Client: An aspartate on a strand stands out in a site otherwise made of helices and loops. The target is N-(5'-phosphoribosyl)anthranilate isomerase from Clostridium kluyveri: MIKVKICGLKRDEDIKCVNRYKPDYVGFVFSKSKRQVNLEQAKMLIANLDSSIKSVGVFVDEALEYVYNTSKILALDVIQFHGLEDEEYMRHFNEFTIWKALKVRCREDILNLNYKYADGIVLDNKTAGSGKCFDWDIARHIKIKKDLILAGGINEENVETAAYIVNPDIVDVSSGVESQGYKDSSKIKMFIEKVRNIK

The starting design is a 78-residue minibinder: NKLKIAIIKIQLIILEKIAKRAESIFDKMKQFVKDNAGGTKLGKYIYEKIEKADHFVKVILNKPMNILRRRLIKLEAQ

Predicted starting complex, target first:
Amino acid sequence: MIKVKICGLKRDEDIKCVNRYKPDYVGFVFSKSKRQVNLEQAKMLIANLDSSIKSVGVFVDEALEYVYNTSKILALDVIQFHGLEDEEYMRHFNEFTIWKALKVRCREDILNLNYKYADGIVLDNKTAGSGKCFDWDIARHIKIKKDLILAGGINEENVETAAYIVNPDIVDVSSGVESQGYKDSSKIKMFIEKVRNIK
Amino acid sequence: NKLKIAIIKIQLIILEKIAKRAESIFDKMKQFVKDNAGGTKLGKYIYEKIEKADHFVKVILNKPMNILRRRLIKLEAQ
Repeated sequence: MIKVKICGLKRDEDIKCVNRYKPDYVGFVFSKSKRQVNLEQAKMLIANLDSSIKSVGVFVDEALEYVYNTSKILALDVIQFHGLEDEEYMRHFNEFTIWKALKVRCREDILNLNYKYADGIVLDNKTAGSGKCFDWDIARHIKIKKDLILAGGINEENVETAAYIVNPDIVDVSSGVESQGYKDSSKIKMFIEKVRNIK
Repeated sequence: NKLKIAIIKIQLIILEKIAKRAESIFDKMKQFVKDNAGGTKLGKYIYEKIEKADHFVKVILNKPMNILRRRLIKLEAQ
């Protein structure tokens, strides 16, 4: 059964929505973006998060001490590194579950998925925020013992096809469940239901 | 309330000490392999296996600590 991640939570209403429909993971973005949260904002959101939902902190090339302290204080279930973080950097976080994101443009970007200190690999579109997906056929034959997370332009309309082609463990959606820049409760509900019905 | 918070903090201190002891044991095991077989194919293989076990144990021990930390976050968010 494919698991669902809803990324980019920022508002109390976002927490109320996910508590109702219960995705497997929710993401908080600490790097510069429209959905950026700081430590205090995330702490308040997590305080109200249903205990069945796992928290993911998303970081891009941040200072080691900042990421470590933030993750510890917030009791994050997963740290997702979405920048150029290498194995030596990630080694310092080995008490956490770690996901490493790859920006996929072509087959060469996924030739080596042997990240020693990563427990999961996130496949994302090279061009963030474009609304475009990478060619999923590039990832069709990936066989790894780690979790495979498929992101990048995923929405209700394309998730069944994406899942069929890539066979991921987790699908990750952000803008695909938003209306006018905010998480949309109906879209989140429909997305989760669609994924739960995938074999 | 204040009593529940104090109990959780004590539980976290105990769990963190257990986690630090496990880390020390794995560090000693890795150092022993490095000192005695570090340049060999077998030594590199064993070192990697110890590192994977170290990670697995750290993640397993961190789970109950995170449950307590999340509960503490809720109690302190009054």

How do they meet?

Consultant: Every structure and effect described here is computed, not measured. The binder's second helix runs from target K116, Y117 and that aspartate, D119, past the loop bearing N94 and E95, to A75, D77 and A47.

Client: What is the binding consequence of H55Y+K58H in the binder?

Consultant: Greatly reduced binding is predicted. Binder H55 hydrogen-bonds to target D119 and the N94 backbone, while binder K58 hydrogen-bonds to N94. The variant cannot be placed reliably, and neither substitution can be blamed alone.

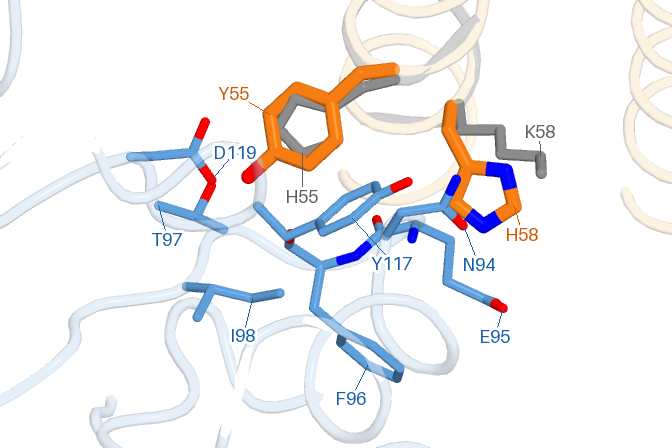
H55Y+K58H laid onto the earlier pose near target N94, E95 and D119, with old side chains gray, new ones orange and target residues blue. Dashes in these pictures mark polar contacts in a single prediction; the discussion ignores those that don't recur across predictions.

Client: What's the outcome of K58Y+V59H?

Consultant: A large predicted reduction. Binder K58 rests against target N94 and E95, and binder V59 grazes the same loop. Two rings may crowd it, but the variant has no dependable pose to confirm that.

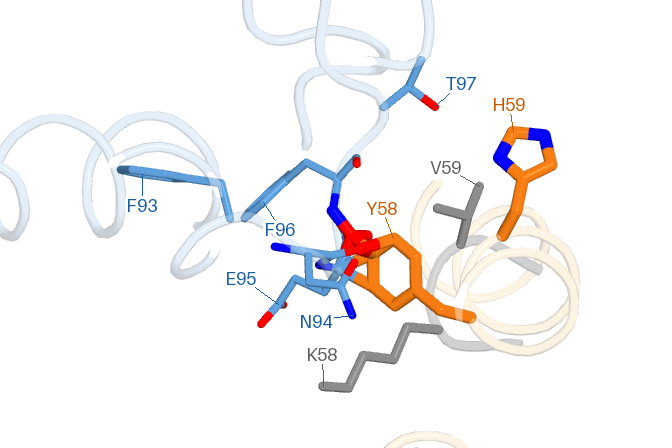
K58Y+V59H beside the target stretch from F93 to T97.

Client: Does E48Y strengthen, weaken or preserve binding?

Consultant: Preserves it, by this estimate. Binder E48 only brushes target K116, whereas the tyrosine lies against it. Binder K52 also comes near target K146, a like charge that might offset any gain. The start remains the running best.

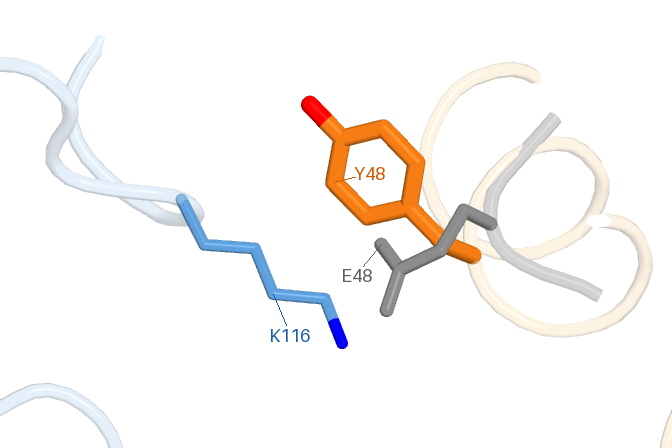
E48Y beside target K116.

Client: How would you summarise E51R?

Consultant: Enhanced binding is predicted, making this the running best. Binder E51 has a salt bridge to target K116 and a hydrogen bond to Y117. Arginine instead lies along both and hydrogen-bonds to the K116 backbone. Its long chain and donor tip may suit this loop better than an opposite charge does.

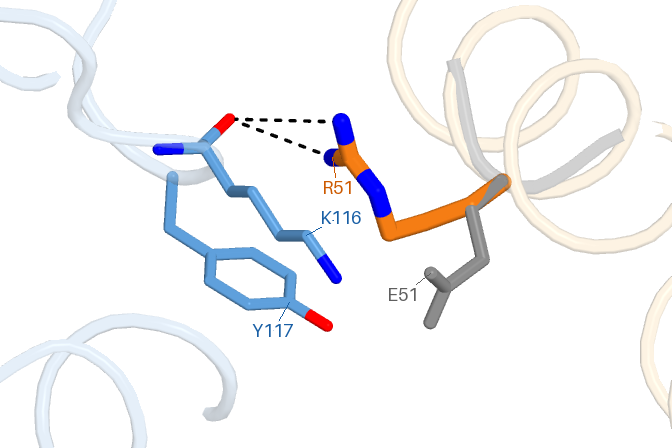
E51R with target K116 and Y117.

Client: What comes of R51Y?

Consultant: A reduction in predicted binding, so R51 stays. Tyrosine keeps contact with target Y117 but leaves K116 for N94 and R91, bonding to the R91 backbone. Those contacts appear to be a poorer exchange.

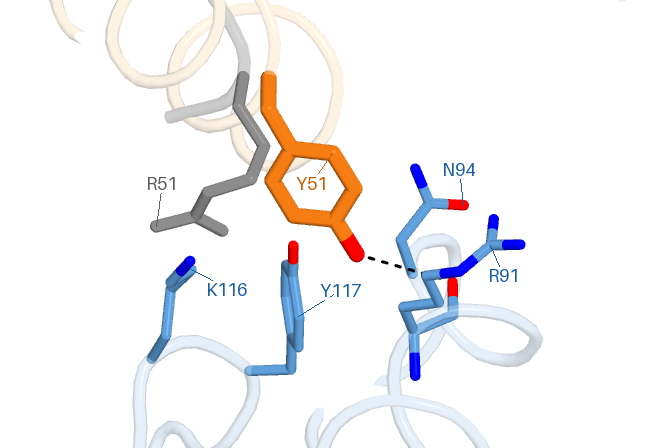
R51Y among target R91, N94, K116 and Y117.

Client: What's your best estimate for E48L?

Consultant: It weakens binding greatly, by this estimate. In the running best, binder E48 forms a salt bridge with target K116, while leucine finds no lasting partner. Since tyrosine is tolerated in the starting design, the lost charge may not be the whole explanation.

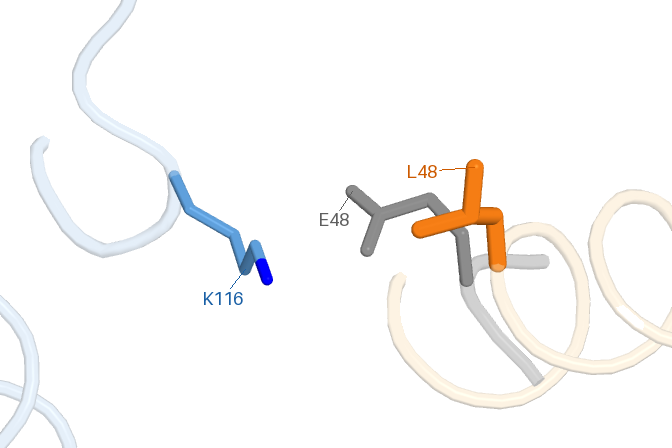
E48L near target K116.

Client: What is the consequence of P64I?

Consultant: Enhanced binding is predicted, and I64 is carried forward. Neither side chain holds a contact with the target. Proline lacks the backbone hydrogen a helix needs, so replacing it plausibly steadies the binding helix. Nearby, binder N62 now meets target E95, although binder R70 loses its bonds to the backbone of target D50 and I53.

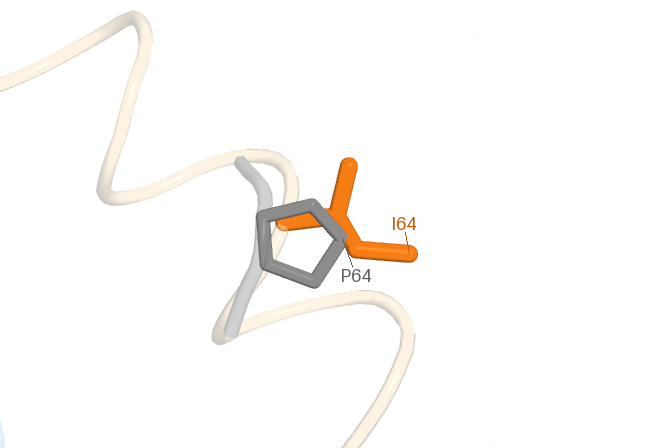
P64I, with no target residue close enough to draw.

Client: What's the outcome of E23A+K58A?

Consultant: A predicted improvement, and both join the running best. Binder position 23, on the first helix, has no stable target contact either way. A58 keeps the contact with target E95 but leaves N94, which now hydrogen-bonds to binder D54. Binder E48 also regains its bridge to target K116. Alanine's preference for helices may help at either position, so the credit cannot be divided.

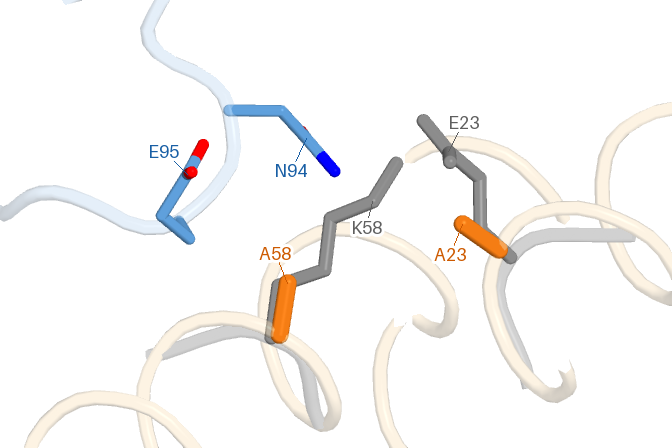
E23A+K58A, with target N94 and E95.

Client: Does R70L strengthen, weaken or preserve binding?

Consultant: Weakens it greatly, by this estimate. Binder R70 forms a salt bridge with target D77, whereas leucine holds on to nothing. The pose shifts, and binder E76 loses its bridge to target K43. This spot seems to need a long polar side chain.

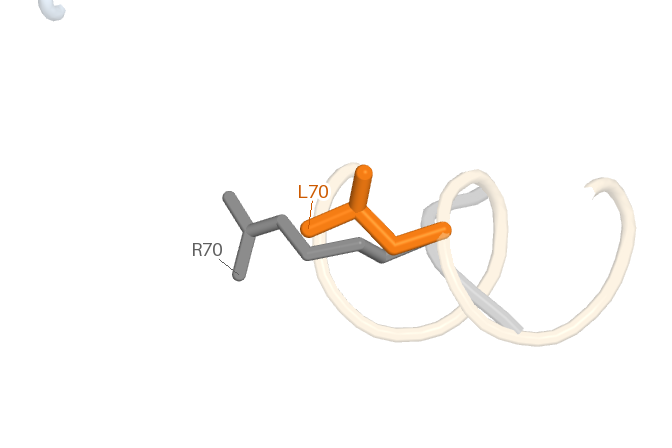
R70L, with the old binder laid onto the new pose and no target residue close enough to draw.

Client: What does K74L do to binding?

Consultant: Unaltered binding is predicted, so K74 stays. Leucine sits against target A47 as lysine does. Meanwhile, binder R70 trades its bridge to target D77 for backbone bonds to I46 and L49, suggesting that the arginine can serve through different partners.

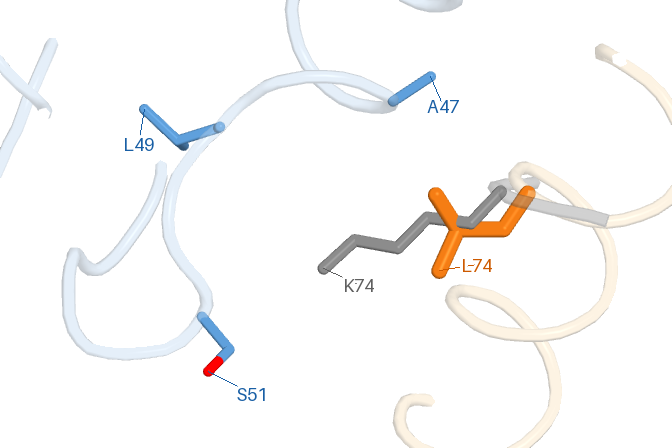
K74L near target A47, L49 and S51.

Client: And the outcome of K74H?

Consultant: No meaningful shift is expected. Histidine only skims target A47, and binder R70 again leaves target D77, bonding to the L49 backbone. Close packing at binder position 74 appears dispensable.

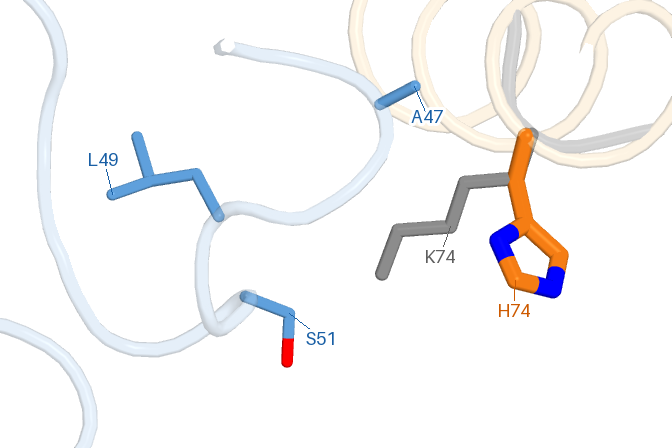
K74H near target A47, L49 and S51.

Client: What's your estimate for A58H?

Consultant: It preserves binding, by this estimate, and A58 stays. Both side chains rest on target E95. That tolerance points toward H55Y as the trouble in H55Y+K58H, though the surrounding design differs.

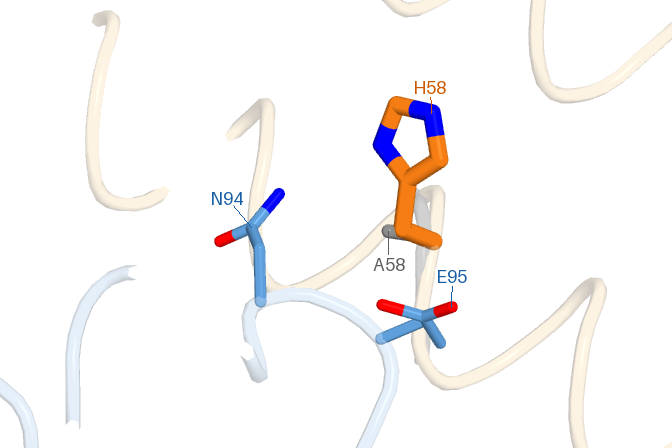
A58H beside target N94 and E95.

Client: How would you summarise E48R+K74R?

Consultant: Predicted binding is unaltered, and neither is kept. Binder R74 maintains the contact with target A47, while R48 gives up the bridge to target K116. That bridge therefore seems optional, and the contacts leave the large cost of E48L unexplained.

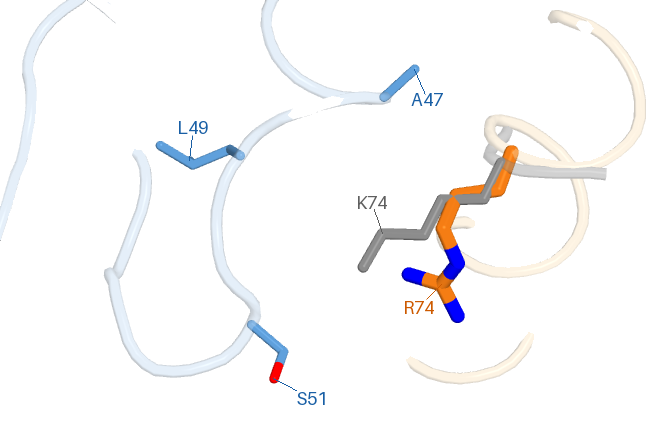
K74R near target A47, L49 and S51.

Client: What comes of V59Q?

Consultant: No meaningful shift in the prediction, so V59 stays. Valine leans on target E95, while glutamine hydrogen-bonds to target T97, apparently an even trade.

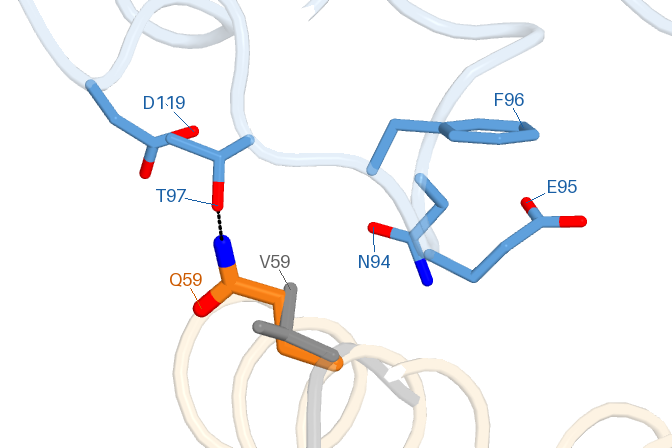
V59Q with target N94 to T97 and D119.

Client: Does R51V+N62E strengthen, weaken or preserve binding?

Consultant: Weakens it greatly, by this estimate. Valine loses the arginine's hold on target K116 and Y117. Binder N62 hydrogen-bonds to target K72 and the E95 backbone; glutamate forms a salt bridge with K72 but puts a negative charge beside E95. Lost reach, repulsion or both could be responsible.

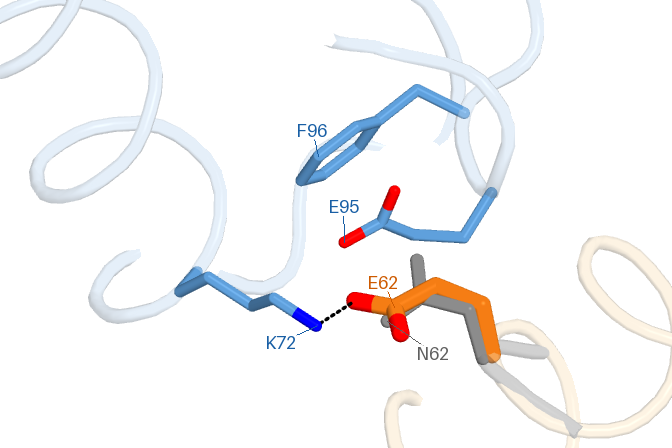
N62E with target K72, E95 and F96.

Client: What is the consequence of H55S?

Consultant: Greatly reduced binding is predicted. Serine keeps the bond to the target N94 backbone, but loses histidine's bond to D119 and its packing against both residues. Binder R51 and D54 also lose hydrogen bonds to the target. Serine is probably too short to span loop and strand.

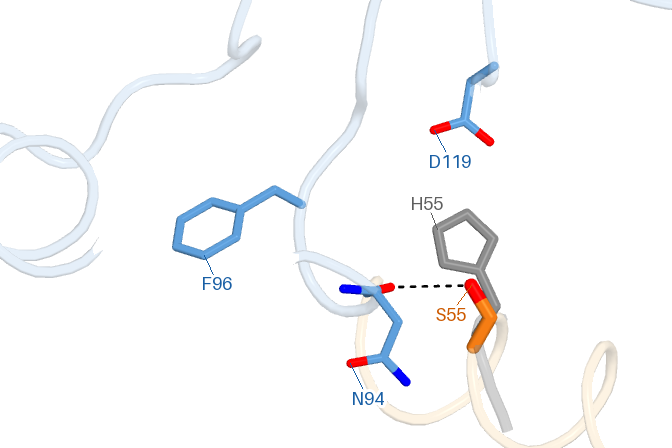
H55S with target N94, F96 and D119.

Client: What's the outcome of D54L+N66Y?

Consultant: A large predicted reduction. Binder D54 hydrogen-bonds to target N94, while binder N66 nestles against target A75 and bonds to the L76 backbone. Leucine's side chain cannot hydrogen-bond and tyrosine may be too bulky, but with no trustworthy pose the cause stays open.

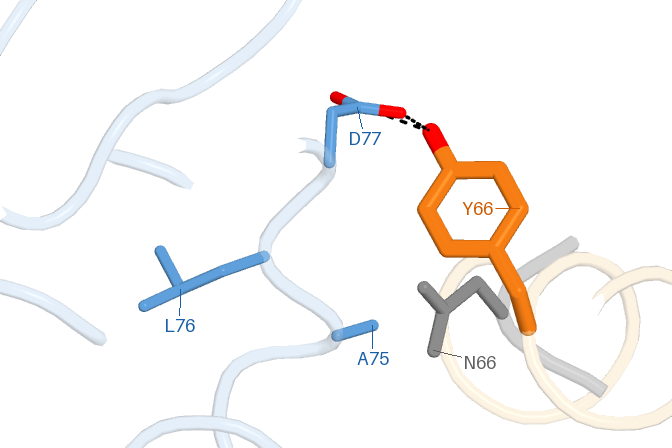
N66Y with target A75, L76 and D77.

Client: Which design is best overall?

Consultant: The one carrying E23A+E51R+K58A+P64I, whose confidently predicted interface ranks far above the start: NKLKIAIIKIQLIILEKIAKRAASIFDKMKQFVKDNAGGTKLGKYIYEKIRKADHFVAVILNKIMNILRRRLIKLEAQ

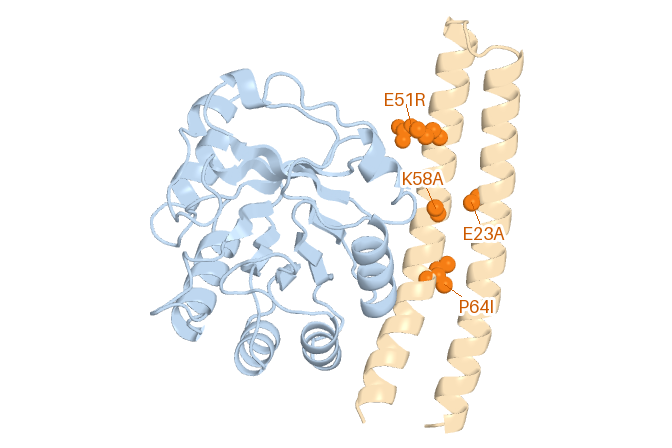
The final complex, with the target pale blue, the binder pale orange and side chains that differ from the start as orange spheres.

Client: So what does this target want from a binder?

Consultant: The predictions favor a helix with polar side chains that reach the target's loops, often bonding to their backbone. The clearest preferences are histidine at binder position 55, spanning target N94 and D119; arginine at 70, reaching target D77 or nearby backbone; and arginine at 51, along target K116 and Y117. They also favor isoleucine over proline at 64 and, as a pair, alanines at 23 and 58. Binder D54, N62 and N66 look worth keeping, though the evidence comes only from paired substitutions.

Binder position 74 accepts varied side chains, 58 accepts histidine, and 59 accepts glutamine. The predictions argue against serine at 55, leucine at 48 or 70, tyrosine at 51, and introducing two new rings together beside the target's N94 loop.